# Mutating a minibinder against a PTS EIIA type-2 domain-containing protein

Target, from unclassified Candidatus Epulonipiscium (possibly a single domain of the protein): MSDLIVKDLVCLKLKASDKTDAIRQMAKLIEKQGRLESYEEYVKSVLDRENEFSTNMGMGIAIPHGKSASVKVPTVAFAKVKKAMDWGEDDDPINMIFLLAVPGNDETNANEHLRILAALSRKLIHDEFRESLLKAKNENTIVSIISSVL

Starting minibinder, 93 residues: VEHEETSEEDSEEFEEIQYIAALADEDDDDEKLYEFIFRILERFLRKARGNPPARRLLSRLDRVRRGKTPNARDYLRQIIEQLFKIVEEERRR

Here is the predicted structure of the unmutated complex.
Amino acid sequence: MSDLIVKDLVCLKLKASDKTDAIRQMAKLIEKQGRLESYEEYVKSVLDRENEFSTNMGMGIAIPHGKSASVKVPTVAFAKVKKAMDWGEDDDPINMIFLLAVPGNDETNANEHLRILAALSRKLIHDEFRESLLKAKNENTIVSIISSVL
Amino acid sequence: VEHEETSEEDSEEFEEIQYIAALADEDDDDEKLYEFIFRILERFLRKARGNPPARRLLSRLDRVRRGKTPNARDYLRQIIEQLFKIVEEERRR
Repeated sequence: MSDLIVKDLVCLKLKASDKTDAIRQMAKLIEKQGRLESYEEYVKSVLDRENEFSTNMGMGIAIPHGKSASVKVPTVAFAKVKKAMDWGEDDDPINMIFLLAVPGNDETNANEHLRILAALSRKLIHDEFRESLLKAKNENTIVSIISSVL
Repeated sequence: VEHEETSEEDSEEFEEIQYIAALADEDDDDEKLYEFIFRILERFLRKARGNPPARRLLSRLDRVRRGKTPNARDYLRQIIEQLFKIVEEERRR
């Protein structure tokens, strides 16, 4: 579980026009870390998943995610959006996004994204955890907080 | 053994139920976690409310949510099991 998130996977002031734009910008962070074989295949997998069931969990948070053969290693990207934005059919705006990338091959990673997603969700339901992320002023603090729960 | 072998799109409902099950699997009496699980189950069941079994599960969920029972976790597991069955039927259409 080492390096799921590193400081270059954190954006403290994401400026995105809509959900698709946000996902694409965050996936670019993952691509720049050398973790994707195909950026477009990964983005497609995330958007397909999002279109079936919105990943807006409430409390200002969305957790878009995708399993893809294009993902080389499990990865978490995090962003705080500059302006609260719509995410899905519910009208609860979000201010934090976790983008999860998990290899989609038939190796023993099949359940890893569920474990990561559940671990994050169990912490994100608590006000104190969300507030610690909202108050953080640098990427290393975000990495420290998120890594502590993964 | 592997999870569902069908296409990724056919299994996305199945993955959502697996996620809900993973959240419910902890032996943890966390009221906020219960509230979250109930909310995402309700959202899932509303999407499937054209299916009569799903409507019945939605009614059961509402009663469990209002009650503080020592068996709440067992009831959640039963609802999740029935969700797997409903999704299996929907996939075969």

The site combined a hydrophobic surface, including target F53, M57, L114, L117, A118 and I125, with charged residues such as target R49, E52, K67, R122 and D127. The binder met it with its first two helices and the loop between them. All structures and binding effects here were computed, and experiments might show otherwise. Each variant was compared with the parent, meaning the best design at that point, and all mutations were in the binder.

## 1. L23Q+E26D

L23Q+E26D hurt predicted binding badly. In the parent, L23 rested against target A118, and E26 in the loop formed a salt bridge with target R122. The variant could not be placed reliably on the target. A polar amide at a hydrophobic contact or a shorter acid could have been responsible, but their effects were not separated.

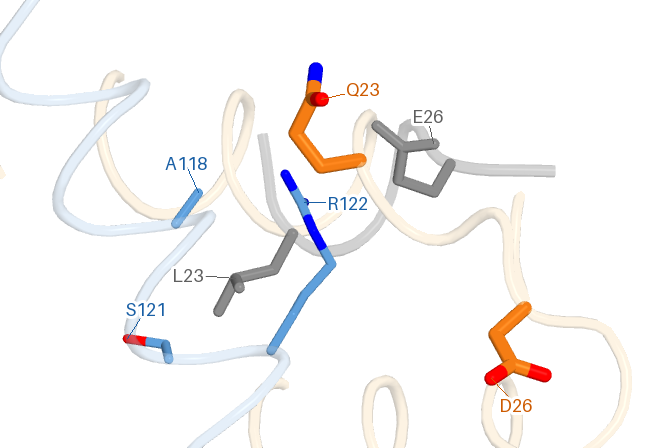
L23Q+E26D overlaid on the parent's pose near target A118, S121 and R122, with old side chains gray, new ones orange and target residues blue. Only one of the repeated predictions is pictured each time, with dashes for its possible hydrogen bonds; only those that persist from model to model count as bonds in the text.

## 2. E13Y+A22M+F36L+F44V

After E13Y+A22M+F36L+F44V, modelled binding was essentially unchanged. M22 reached target L114, R115 and A118, replacing the backbone hydrogen bond from A22 to target R122. Y13 and V44 still touched target F53, and L36 still touched target M57 and I125. These positions appeared to tolerate changes in size, although gains and losses may have cancelled. The parent was retained.

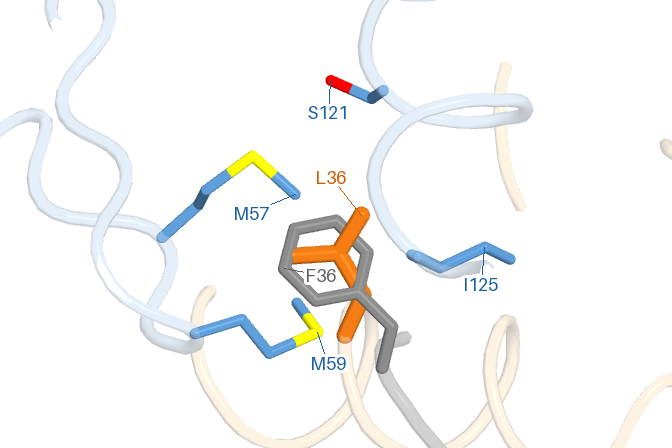
F36L beside target M57, M59, S121 and I125.

## 3. Y19S+K47L

With Y19S+K47L in place, predicted binding fell sharply, and no dependable pose emerged. Y19 had lain against target L117 and S121 and hydrogen-bonded to that serine. K47 had touched target F53 and bonded to the backbone of target E52. Serine lacks the ring's surface and a leucine side chain cannot donate a hydrogen bond, so either loss may have mattered.

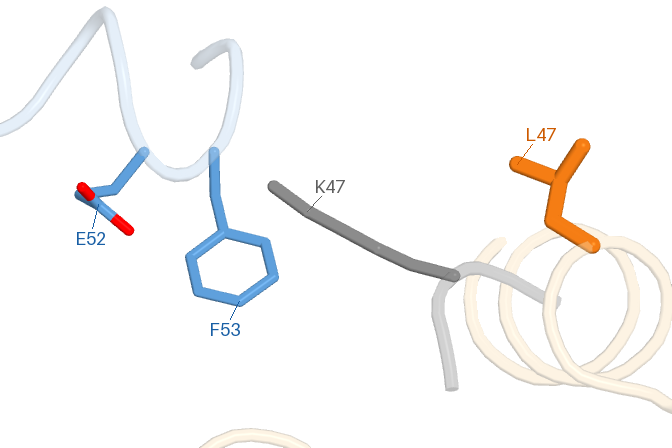
K47L superimposed on the parent's pose, with target E52 and F53.

## 4. E12N+A22M

The E12N+A22M variant looked like a better binder than the parent in the predictions. E12 had sat close to the like charge of target E52, whereas neutral N12 hydrogen-bonded to it. M22 lay against target L114 and R115, and E15 gained a hydrogen bond to target H113. Relief of repulsion was a plausible contributor, though it was not isolated from the added methionine packing. This variant became the parent.

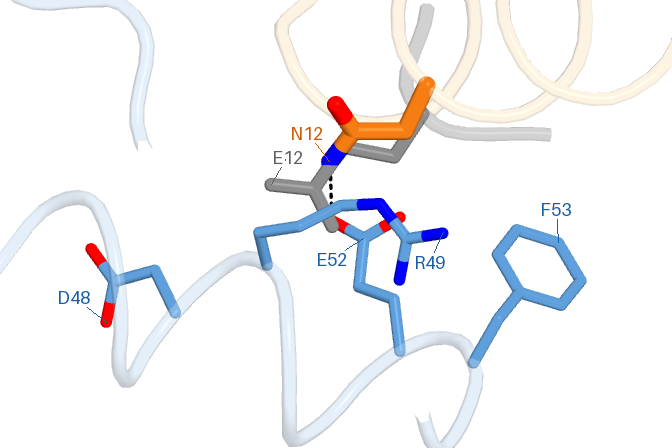
E12N among target D48, R49, E52 and F53.

## 5. E9Y+E15Y+Q18W+E26Q

The E9Y+E15Y+Q18W+E26Q variant was expected to bind far less avidly than the parent, and its position on the target was uncertain. It lacked the acids at 15 and 26 that had paired with target K67 and R122. It also put a bulky tryptophan where Q18 had met target L114, while E9 had had no steady partner. Lost charge pairing and crowding were both possible causes.

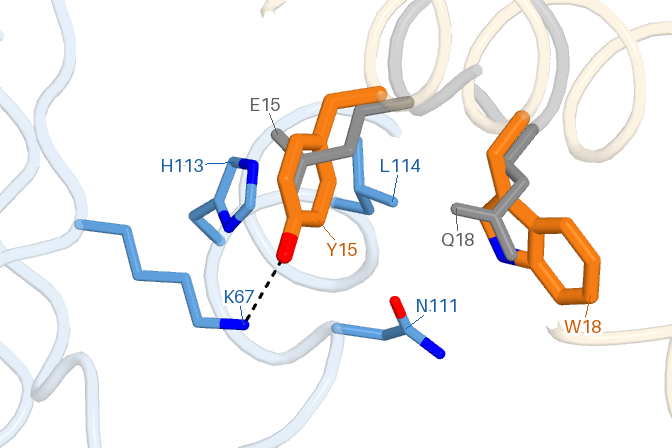
E15Y+Q18W with target K67, N111, H113 and L114.

## 6. E13Q+Y19I+E26D+D28N

Here E13Q+Y19I+E26D+D28N greatly lowered computed binding. I19 touched target L114 and L117 but lacked the tyrosine's contact with target A118 and its hydrogen bond to target S121. Nearby, M22 lost target L114 and L23 lost target A118. Q13 left target F53 and only grazed target E52, D26 kept the bridge to target R122, and N28 made no steady contact. The pattern suggested, without proving, that Y19 helped seat helix 1.

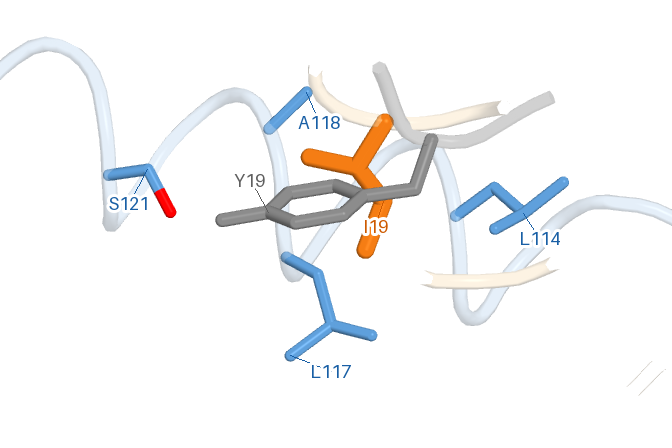
Y19I beside target L114, L117, A118 and S121.

## 7. N12F+E13R

N12F+E13R neither helped nor hurt predicted binding. F12 gave up the hydrogen bond to target E52 and spread across target D48, R49 and E52, while R13 touched target F53 as the glutamate had. Charged side chains have carbon stems on which a ring can lie, so broader packing may have offset the lost bond. The parent stayed the same.

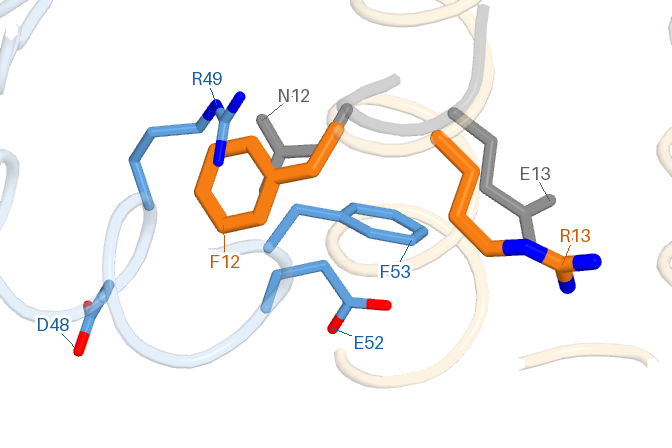
N12F+E13R with target D48, R49, E52 and F53.

## 8. E9K+E15D+Y19V+R43H

After E9K+E15D+Y19V+R43H, modelled binding was much reduced, with no trustworthy pose. The variant shortened the acid that had reached target K67 and H113, removed the ring from target L117, A118 and S121, and replaced the arginine bonded to the backbone of target N56. Replacing Y19 again accompanied a large loss, although again among other mutations.

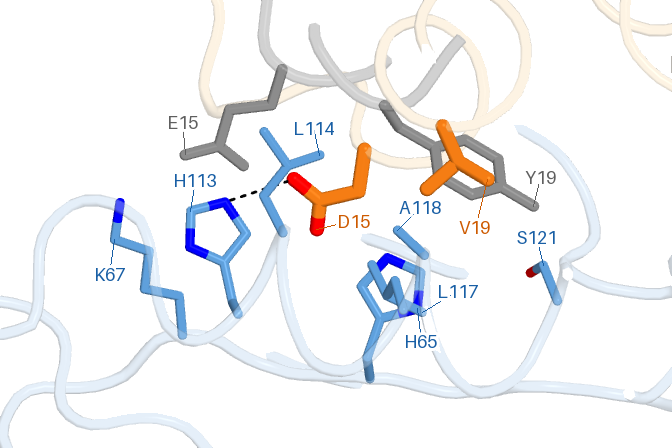
Y19V+E15D near target K67, H113, L114, L117, A118 and S121.

## 9. E15V+E16Q+K32Y+F44W

With E15V+E16Q+K32Y+F44W in place, predicted binding dropped steeply, and the complex could not be modelled with confidence. In the parent, E15, E16 and K32 had formed salt bridges with target K67, R49 and D127, respectively. Removing those charges together may have been too costly, or the larger W44 may have fitted poorly against target F53.

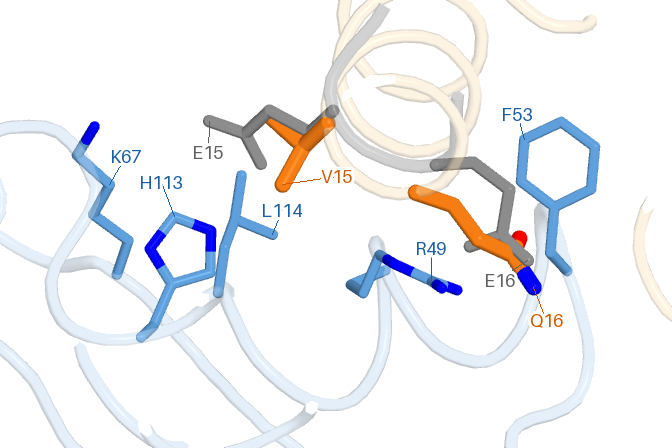
E15V+E16Q laid over the parent's pose, with target R49, F53, K67, H113 and L114.

## 10. R43K+R60E

The R43K+R60E variant looked no better or worse than the parent in modelled binding and was not kept. Position 43 exchanged a hydrogen bond to the backbone of target N56 for a salt bridge with target D91, apparently an even trade. Position 60, in helix 3, had no steady target contact with either charge.

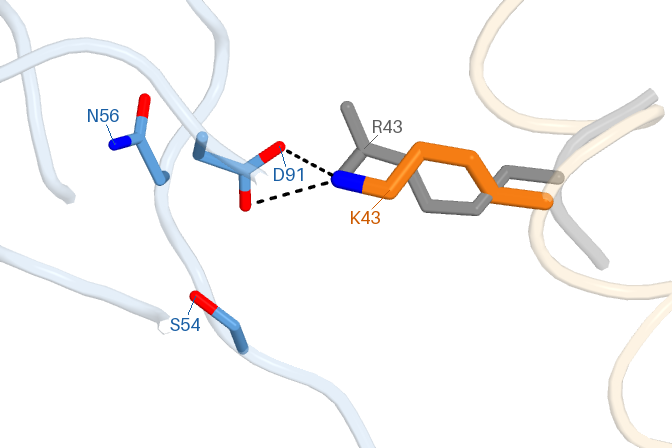
R43K near target S54, N56 and D91.

## 11. E16G+R43K

The E16G+R43K variant was predicted to bind less avidly than the parent. K43 again paired with target D91 and also touched target F53, but G16 lost the salt bridge to target R49. Because R43K had been tolerated in variant 10, E16G was the likelier cause. Glycine both removes the charge and tends to destabilize a helix.

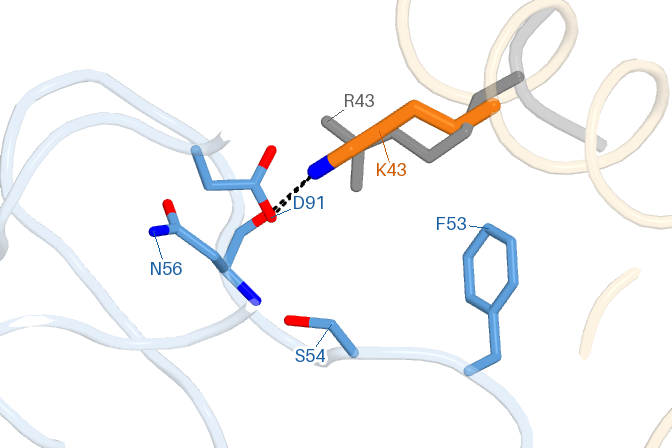
R43K with target F53, S54, N56 and D91.

## 12. E9R+Q18T+K32P+N71E

Here E9R+Q18T+K32P+N71E kept computed binding steady. P32 lost the salt bridge to target D127 and only brushed target I125 and H126. Meanwhile R9 met target E52, T18 held the contact with target L114, and L23 gained a backbone hydrogen bond to target R122. E71 had no steady partner. The K32 bridge therefore seemed dispensable or compensated. The parent was unchanged.

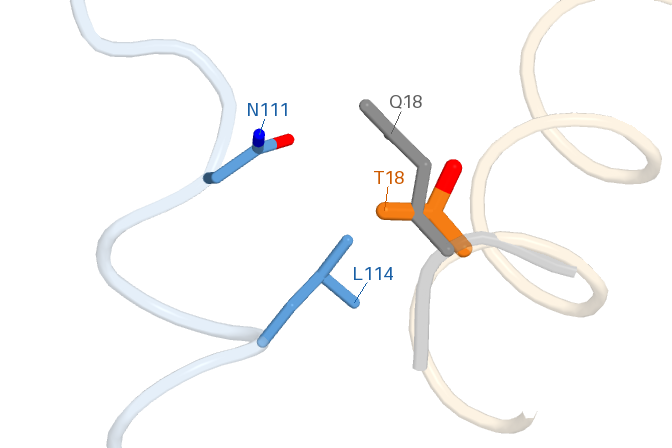
Q18T beside target N111 and L114.

## 13. E8Q+N12F+Q18T+P53R

E8Q+N12F+Q18T+P53R helped predicted binding. F12 traded the hydrogen bond to target E52 for packing across target R49, E52 and F53, and R43 also reached target F53. T18 stayed on target L114, while binder Q8 and R53 made no steady contact. N12F and Q18T had each appeared in a neutral variant, so the contacts did not fully explain the gain. All four mutations were carried forward.

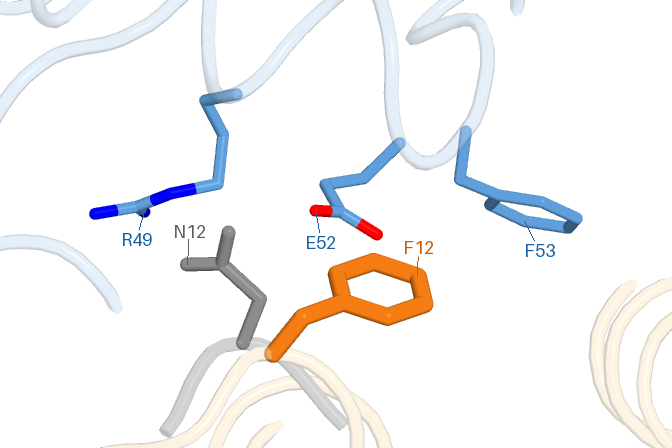
N12F with target R49, E52 and F53.

## 14. D10I+E26D

After D10I+E26D, modelled binding was about the same, and the parent was kept. I10 lost the salt bridge that D10 had made with target K67, while D26 still paired with target R122. F44 gained contact with target F53 as F12 lost it, and R43 lost a bond to the backbone of target S54. Tolerance of the shorter acid pointed to L23Q as the likelier problem in variant 1.

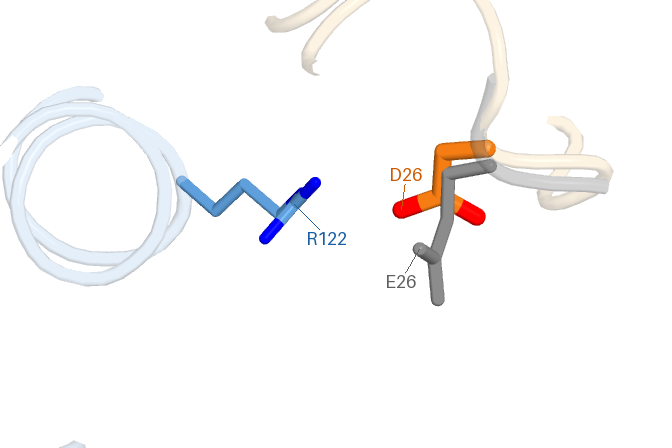
E26D beside target R122.

## 15. E13R+F36L

With E13R+F36L in place, predicted binding rose. E13 had no steady contact in this parent, whereas R13 lay against target F53, an aromatic partner that suits a cation. L36 preserved the contacts with target M57 and I125. F12 gained target D48 and M22 gained target A118, although F12 and R43 left target F53 and E9 neared the like charge of target E52. Both mutations had appeared in neutral variants, so the benefit may have depended on their pairing or on the parent. Both were kept.

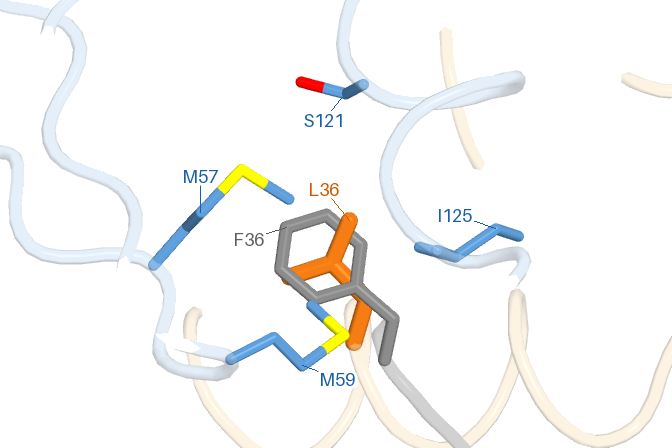
F36L among target M57, M59, S121 and I125.

## The best design and what the target favored

Variant 15 was the best overall and was predicted to bind far better than the start, with a confidently modelled interface. It differed from the start by E8Q+E12F+E13R+Q18T+A22M+F36L+P53R.

Final sequence: VEHEETSQEDSFRFEEITYIAMLADEDDDDEKLYELIFRILERFLRKARGNPRARRLLSRLDRVRRGKTPNARDYLRQIIEQLFKIVEEERRR

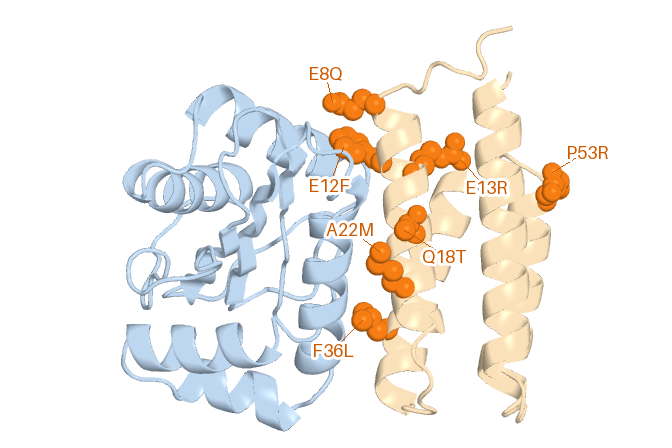
The whole final complex, with the target pale blue, the binder pale orange and side chains that differ from the start as orange spheres.

The predictions favored a hydrophobic center, with tyrosine at 19 against target L117, A118 and S121, methionine at 22 over target L114, R115 and A118, and leucine at 23 on target A118. On helix 2, leucines at 33 and 36 sufficed to cover the patch formed by target M57 and I125. Near target E52, the better designs had a neutral amide or aromatic ring at 12, and the best surrounded target F53 with residues including R13, F44 and K47.

Around that center, the predictions favored acids at 16 and 26 for target R49 and R122, glutamate at 15 near target H113 and K67, and arginine or lysine at 43 near target D90 and D91. They argued against glycine at 16, a polar residue at 23, smaller replacements for Y19, and removing several salt bridges at once. Every variant combined mutations, so these preferences for individual positions remained inferences.